Tuning an antibody Fv against a Mesorhizobium DUF982 protein

The target, a DUF982 domain-containing protein from an unclassified Mesorhizobium, had this sequence: MEGDVRHNISDVQAAREQLVQWTKRGPKWYLAAGACLASIDGKLPPHVARRAFIEAGIEEGTLLYDPEG

The starting heavy and light variable domains were: VH: QVQLQQSGAELVKPGASVKLSCKASGYTFTDYQMQWVKQRPGQGLEWIGEIFPAIGLINYNQKFKGKATLTVDTSSSTAYMQLSSLTSEDSAVYYCANREAVIDYWGQGTTLTVSS VL: DVVMTQTPLSLPVSLGDQASISCRSSQSLSDSLNPNPLHWYLQKPGQSPKLLIYKVSNRASGVPDRFSGSGSGTDFTLKISRVEAEDLGVYFCSQSRILSATFGGGTKLEIK

Folding the sequences together gives this model.
Amino acid sequence: MEGDVRHNISDVQAAREQLVQWTKRGPKWYLAAGACLASIDGKLPPHVARRAFIEAGIEEGTLLYDPEG
Amino acid sequence: QVQLQQSGAELVKPGASVKLSCKASGYTFTDYQMQWVKQRPGQGLEWIGEIFPAIGLINYNQKFKGKATLTVDTSSSTAYMQLSSLTSEDSAVYYCANREAVIDYWGQGTTLTVSS
Amino acid sequence: DVVMTQTPLSLPVSLGDQASISCRSSQSLSDSLNPNPLHWYLQKPGQSPKLLIYKVSNRASGVPDRFSGSGSGTDFTLKISRVEAEDLGVYFCSQSRILSATFGGGTKLEIK
Repeated sequence: MEGDVRHNISDVQAAREQLVQWTKRGPKWYLAAGACLASIDGKLPPHVARRAFIEAGIEEGTLLYDPEG
Repeated sequence: QVQLQQSGAELVKPGASVKLSCKASGYTFTDYQMQWVKQRPGQGLEWIGEIFPAIGLINYNQKFKGKATLTVDTSSSTAYMQLSSLTSEDSAVYYCANREAVIDYWGQGTTLTVSS
Repeated sequence: DVVMTQTPLSLPVSLGDQASISCRSSQSLSDSLNPNPLHWYLQKPGQSPKLLIYKVSNRASGVPDRFSGSGSGTDFTLKISRVEAEDLGVYFCSQSRILSATFGGGTKLEIK
């Protein structure tokens, strides 16, 4: 768990930098932005921020679904 | 149409607690952050904090930590703010408002009077 | 914490005058994640605040073109080219960086 926290924080910082580049900025984008900043601050588990980031990427059109799951 | 319907005026004694409500309709409740704002008579607007209903993240203005407690009930699309240890300084109109990029839609306000 | 300072606190005008309201932030509002997060609200007596200008210079829906916003960094201005009676009330600037919001102290626009 604690080793995952360090790895997960790095992933969240990368996600935040990707969010800066996105343009549609609908509701999922703002959720992800808040979640990423809160996770970097240690106020939110990284997996919650990662889930929000995925939804923002689908909203932006830059992440692909795997329809089989 | 977005609507935020706030609970009615409250008259309470010092030292008590009160729980104010804000029922949302006309939009997907979990898509937007619910804001709370204080306005004392004849004074400006003070941001109390926000709650992200989808994930339960709460972000307080430091001035209101320990005074305000924000919660939501997503099944009823309702946000709540509890104010504790009330003093006359807490007498104000309290607004809820939703936010995406900017605070856009506001409730009608709830007047709280703290009186001996 | 970002502090928003408005001047003047009271702005008496005659109808038809130009009005100018200043808002200064304690730190730059330029932010790569959420650029230009400076907004203006009008609150008329007995009403909730209403969004007037968002992201420095964009008029909200239904806002007349006599309202304009400008500025960058720490210094922002709201201008009303010809004040009408319906414009009277208290104007607030606000910043809304991610996980942050602050309001200015307000400027009361009133008749001389």

The site centred on a largely hydrophobic helical stretch of the target, from Pro27 to Ala38. The heavy chain's CDR loops covered Pro27, Lys28, Tyr30 and Leu31, the light chain's reached Val20, Arg25, Trp29 and Leu37, and both met Gly34 and Ala38. Residues are numbered sequentially along each chain, without an antibody numbering scheme. All structures and mutation effects were computed, not measured. Each variant was compared with the parent sequence, the best design up to that point.

The light Pro35→Phe mutation severely compromised predicted affinity. This CDR-L1 proline had only grazed target Arg25, and the variant could not be placed reliably on the target. Proline restricts the backbone, so its value may have lain in shaping the loop. The parent sequence was kept.

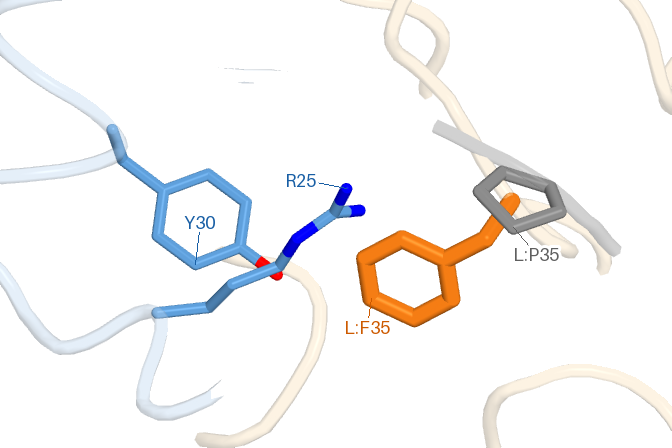
Light Pro35→Phe near target Arg25 and Tyr30, with the old side chain gray, the new one orange and target residues blue. These views use one predicted model apiece and draw its polar contacts as dashes; the text counts only contacts that most of the models share.

With heavy Phe52→Tyr, predicted binding held about steady. Either ring in this CDR-H2 position lay against target Leu31 and Gly34. The added hydroxyl apparently offered little, and Phe52 stayed.

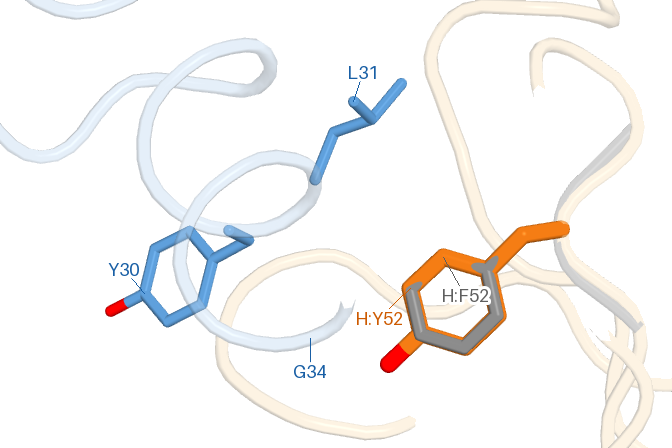
Heavy Phe52→Tyr beside target Tyr30, Leu31 and Gly34.

When heavy Ala54→Trp and light Ser32→Ile were made together, predicted recognition deteriorated sharply. Ala54 in CDR-H2 had rested on target Leu31, while Ser32 in CDR-L1 had skimmed Val20 and Arg25. No dependable pose emerged, and both mutations were dropped. Either larger side chain might have crowded the interface.

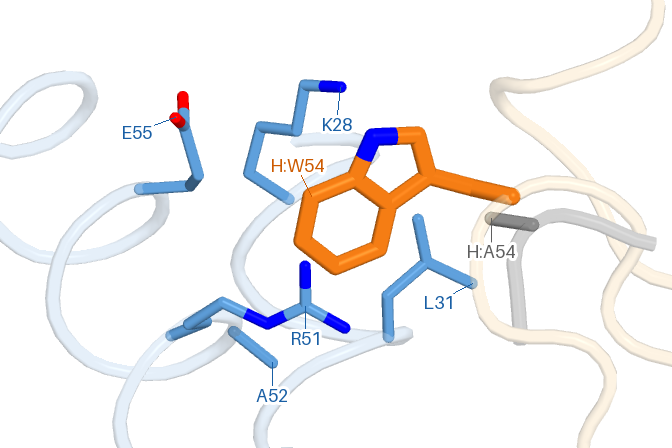
Heavy Ala54→Trp with target Lys28, Leu31, Arg51, Ala52 and Glu55.

The paired heavy Gln33→Ile and light Leu99→Tyr mutations greatly reduced predicted affinity. Gln33 in CDR-H1 had brushed target Tyr30 and Leu31, and Leu99 in CDR-L3 had nestled against Gly34, Leu37 and Ala38. The variant's placement was uncertain. Tyrosine may have been too large for the leucine's spot, but the two effects could not be separated, and neither mutation was kept.

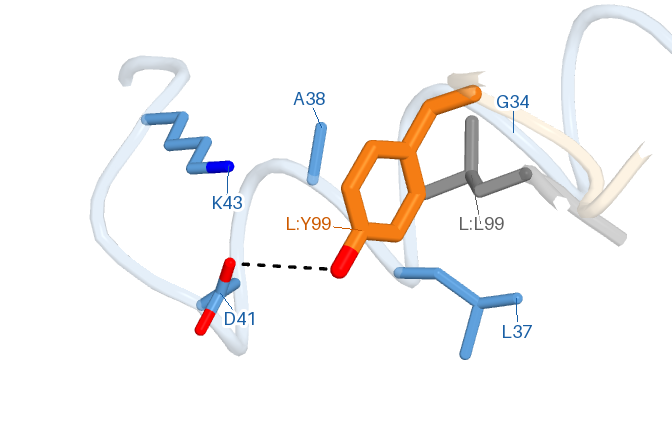
Light Leu99→Tyr near target Gly34, Leu37, Ala38, Asp41 and Lys43.

With light Leu33→Phe, predicted binding improved. The CDR-L1 leucine had touched target Val20, Trp29 and Leu37 and formed a backbone hydrogen bond to Arg25. Phenylalanine preserved all of this and also reached Arg16 and Ala33, while neighbouring light Ser32 gained a backbone hydrogen bond to Arg25. The broader ring probably filled this hydrophobic hollow more completely. This variant became the parent sequence.

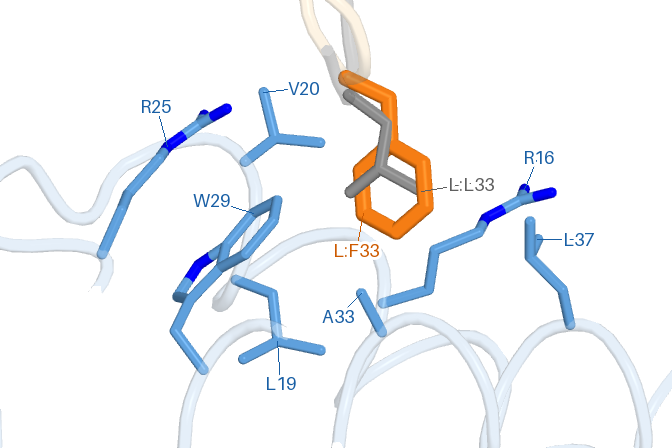
Light Leu33→Phe among target Arg16, Leu19, Val20, Arg25, Trp29, Ala33 and Leu37.

Once heavy Leu57→Ile was made, predicted recognition fell steeply. The CDR-H2 leucine had sat on target Ala38, but its isomer gave no trustworthy pose. Isoleucine branches closer to the backbone, which may have suited the position poorly, though the lone contact hardly explained so large a loss. The mutation was discarded.

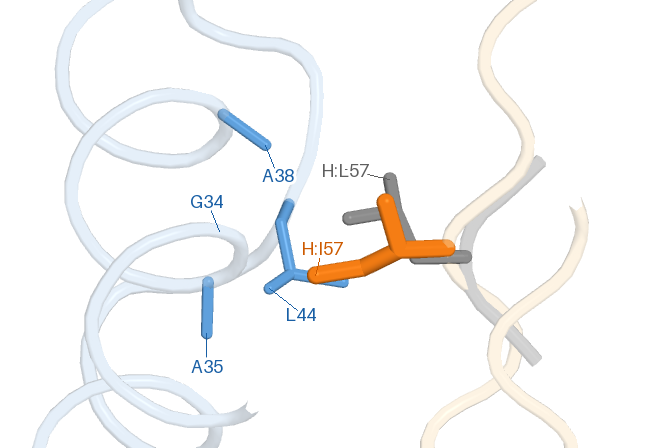
Heavy Leu57→Ile, overlaid on the parent's pose, with target Gly34, Ala35, Ala38 and Leu44.

The light Leu99→His mutation badly compromised predicted affinity. Histidine still met target Gly34 and Leu37 but lost Ala38. Heavy Ala54 also left Leu31, and light Ser32 lost its hydrogen bond to Arg25. A flat, polar ring seemed a poor match for this nonpolar patch and may have shifted the whole Fv. Leu99 remained.

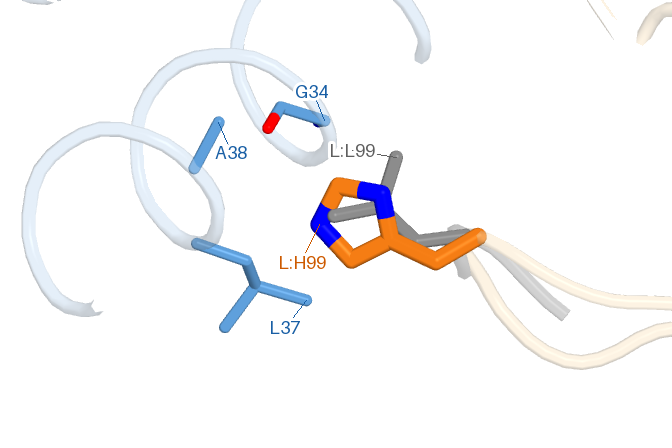
Light Leu99→His against target Gly34, Leu37 and Ala38.

With light Leu99→Val, predicted binding weakened drastically, and the complex could not be modelled with confidence. Valine is hydrophobic but shorter and branched nearer the backbone, so it perhaps could not span target Gly34, Leu37 and Ala38 as leucine had. The parent sequence stood.

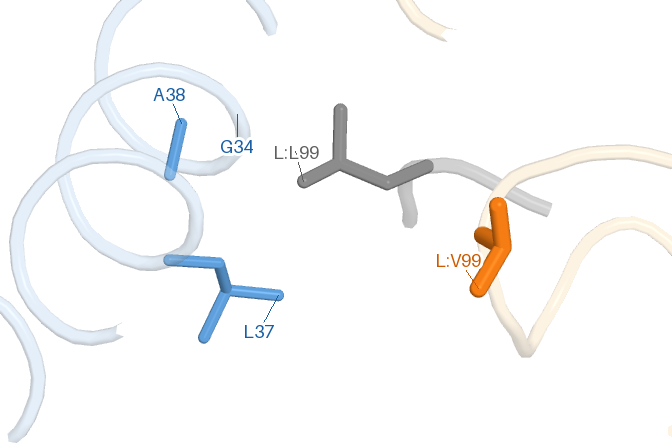
Light Leu99→Val, overlaid on the parent's pose, with target Gly34, Leu37 and Ala38.

When heavy Leu57→Tyr was made, predicted recognition improved. Tyrosine kept the contact with target Ala38 and extended to Lys43 and Leu44 in the loop beyond the helix. Heavy Ile55 now touched Leu44 too. An aromatic ring can lie against both a leucine and the hydrocarbon stem of a lysine, which plausibly explained the gain. Tyr57 joined light Phe33 in the parent sequence.

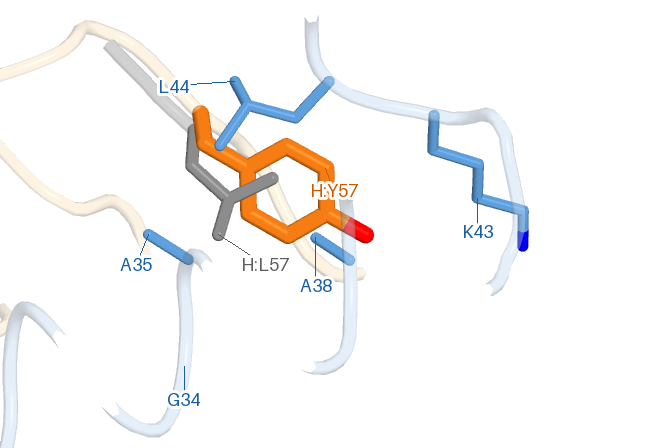
Heavy Leu57→Tyr beside target Gly34, Ala35, Ala38, Lys43 and Leu44.

The heavy Tyr57→Leu and heavy Glu100→Gln mutations together lowered predicted affinity. Position 57 retreated to target Ala38 alone, and heavy Ile55 lost Leu44. In CDR-H3, Glu100 had lain against Gly26, Pro27 and Tyr30, whereas glutamine only grazed Tyr30. Light Phe33 picked up Leu19. Undoing the tyrosine was a likely cost, but glutamine's share was unknown. The pair was not retained.

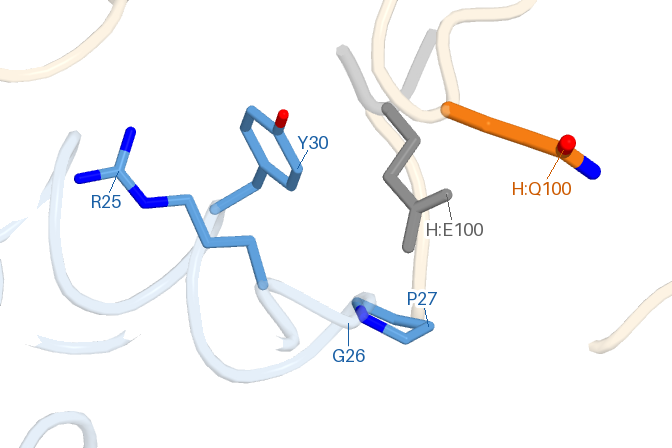
Heavy Glu100→Gln near target Arg25, Gly26, Pro27 and Tyr30.

With light Leu99→Asp, predicted binding dropped heavily, and no reliable pose replaced leucine's fit on target Gly34, Leu37 and Ala38. Burying a carboxylate against nonpolar residues strips its water without supplying a partner, a probable penalty here. Leu99 was again kept.

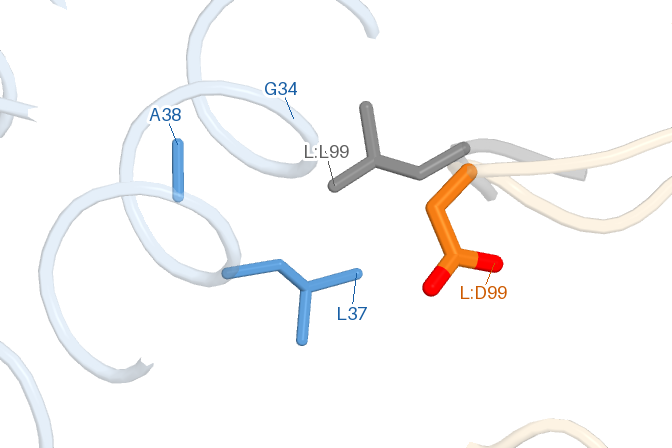
Light Leu99→Asp with target Gly34, Leu37 and Ala38.

After heavy Asp31→Ile, predicted recognition deteriorated greatly. The CDR-H1 aspartate had touched target Pro27 and formed a salt bridge with Lys28, and the variant had no well-defined pose. Isoleucine could not pair with the lysine, and its greasy bulk may have been unwelcome at this polar edge. Asp31 stayed.

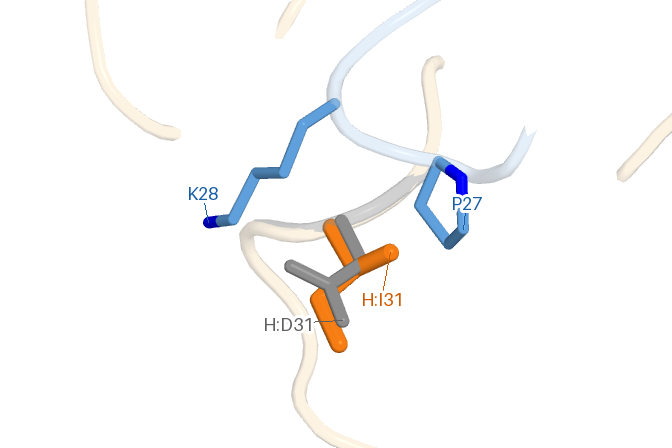
Heavy Asp31→Ile, overlaid on the parent's pose, with target Pro27 and Lys28.

The heavy Glu100→Gln and light Ser32→Asp mutations together boosted predicted affinity. Gln100 rested on target Pro27 and Tyr30, giving up Gly26. Asp32 kept the backbone hydrogen bond to Arg25 and added contact with Val20. Elsewhere, heavy Tyr32 lost Pro27 and heavy Ile55 lost Leu44, so the contacts did not clearly explain the gain. A neutral amide may have been easier to bury, or the aspartate may have benefited from nearby Arg25, but neither mutation was tested alone. Both entered the parent sequence.

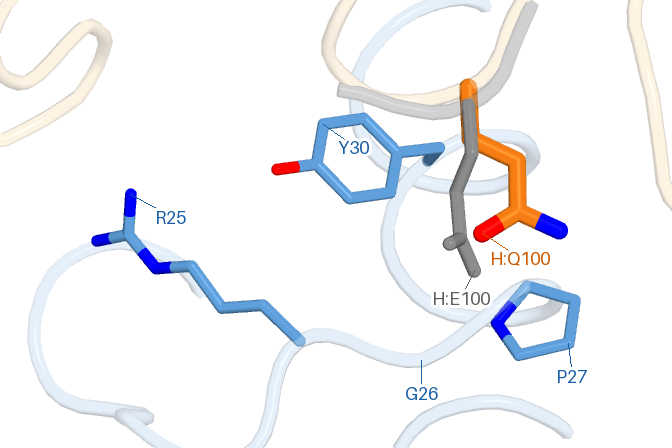
Heavy Glu100→Gln alongside target Arg25, Gly26, Pro27 and Tyr30.

With heavy Tyr57→Asn, predicted binding weakened severely, leaving the pose unresolved. Short, polar asparagine presumably could not replace the ring's cover of target Ala38, Lys43 and Leu44. Tyr57 was retained.

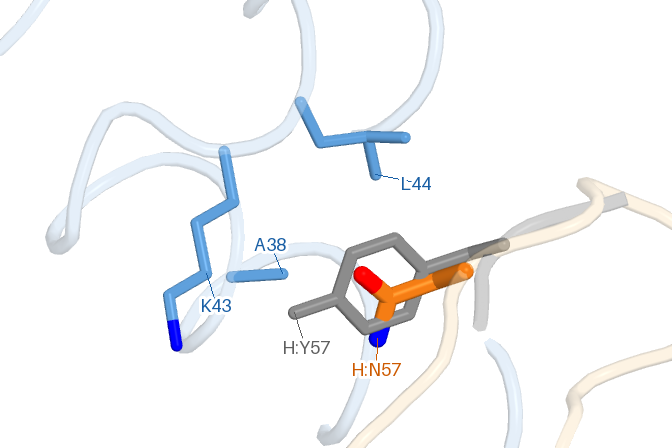
Heavy Tyr57→Asn near target Ala38, Lys43 and Leu44.

When heavy Tyr57→Arg was made, predicted recognition fell far below that of the parent sequence, with no credible pose. Arginine had the length to reach the same target residues, but would have brought positive charge toward Lys43 and less hydrophobic surface for Ala38 and Leu44. It was set aside.

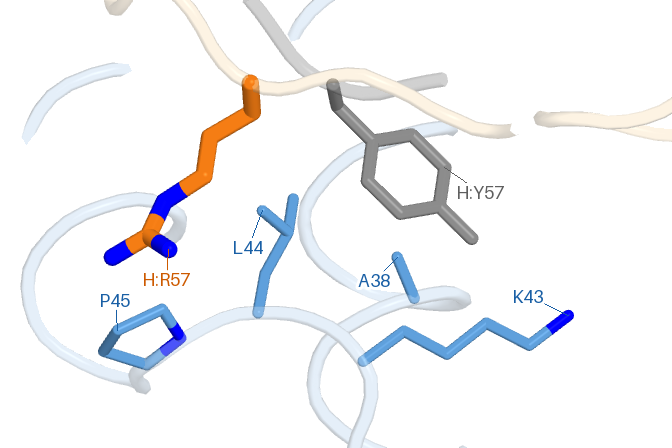
Heavy Tyr57→Arg with target Ala38, Lys43, Leu44 and Pro45.

The heavy Ala101→Ser mutation left predicted affinity essentially unchanged. Both small residues at this CDR-H3 position touched target Tyr30, so the hydroxyl seemed tolerated without being useful. Ala101 remained.

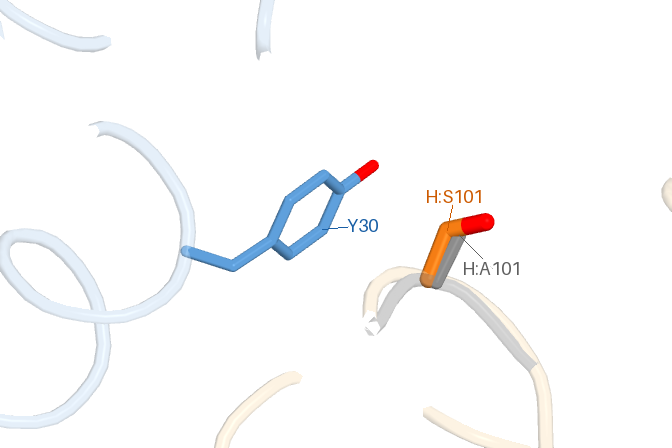
Heavy Ala101→Ser beside target Tyr30.

The best design carried heavy Leu57→Tyr and Glu100→Gln with light Ser32→Asp and Leu33→Phe. It had a confidently modelled interface and was predicted to bind far better than the starting Fv.

Its sequence was: VH: QVQLQQSGAELVKPGASVKLSCKASGYTFTDYQMQWVKQRPGQGLEWIGEIFPAIGYINYNQKFKGKATLTVDTSSSTAYMQLSSLTSEDSAVYYCANRQAVIDYWGQGTTLTVSS VL: DVVMTQTPLSLPVSLGDQASISCRSSQSLSDDFNPNPLHWYLQKPGQSPKLLIYKVSNRASGVPDRFSGSGSGTDFTLKISRVEAEDLGVYFCSQSRILSATFGGGTKLEIK

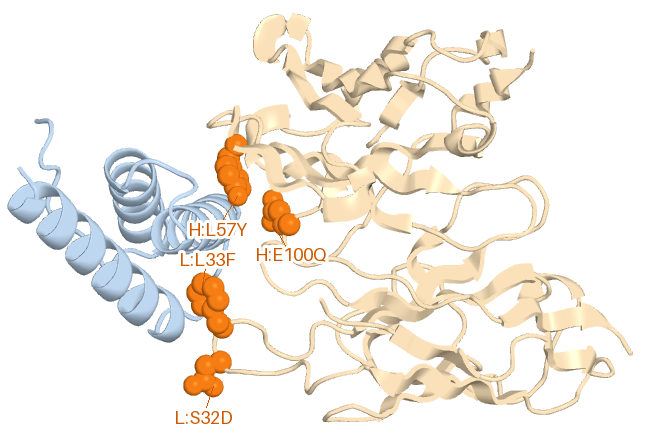
The final complex, with the target pale blue, the Fv pale orange and side chains that differ from the start as orange spheres.

Overall, the predictions favored close hydrophobic cover of the target's helical face, extended by an aromatic ring at each side. Phenylalanine suited light position 33, against target Arg16, Val20, Trp29, Ala33 and Leu37. Tyrosine suited heavy position 57, against Ala38, Lys43 and Leu44. Between them, light position 99 favored leucine on Gly34, Leu37 and Ala38, next to light Ile98 on Tyr30, Ala33 and Leu37. Heavy position 52 accepted phenylalanine or tyrosine over Leu31 and Gly34, and heavy position 101 accepted alanine or serine on Tyr30.

Around target Arg25 and Pro27, the predictions favored polar residues: light Asp32 and heavy Gln100 as a pair, with backbone hydrogen bonds from light positions 32 and 33 to Arg25. They also preferred aspartate to isoleucine at heavy position 31, although the final model showed it touching Pro27 without the Lys28 salt bridge. Heavy framework Lys65 ended up near target Lys43, a possible repulsion that went untested.

The predictions argued against histidine, valine or aspartate at light position 99, against isoleucine, asparagine or arginine at heavy position 57, and against replacing light Pro35 with phenylalanine. Even leucine's close relatives fared poorly, which suggested that this surface selects for side-chain shape as well as hydrophobicity.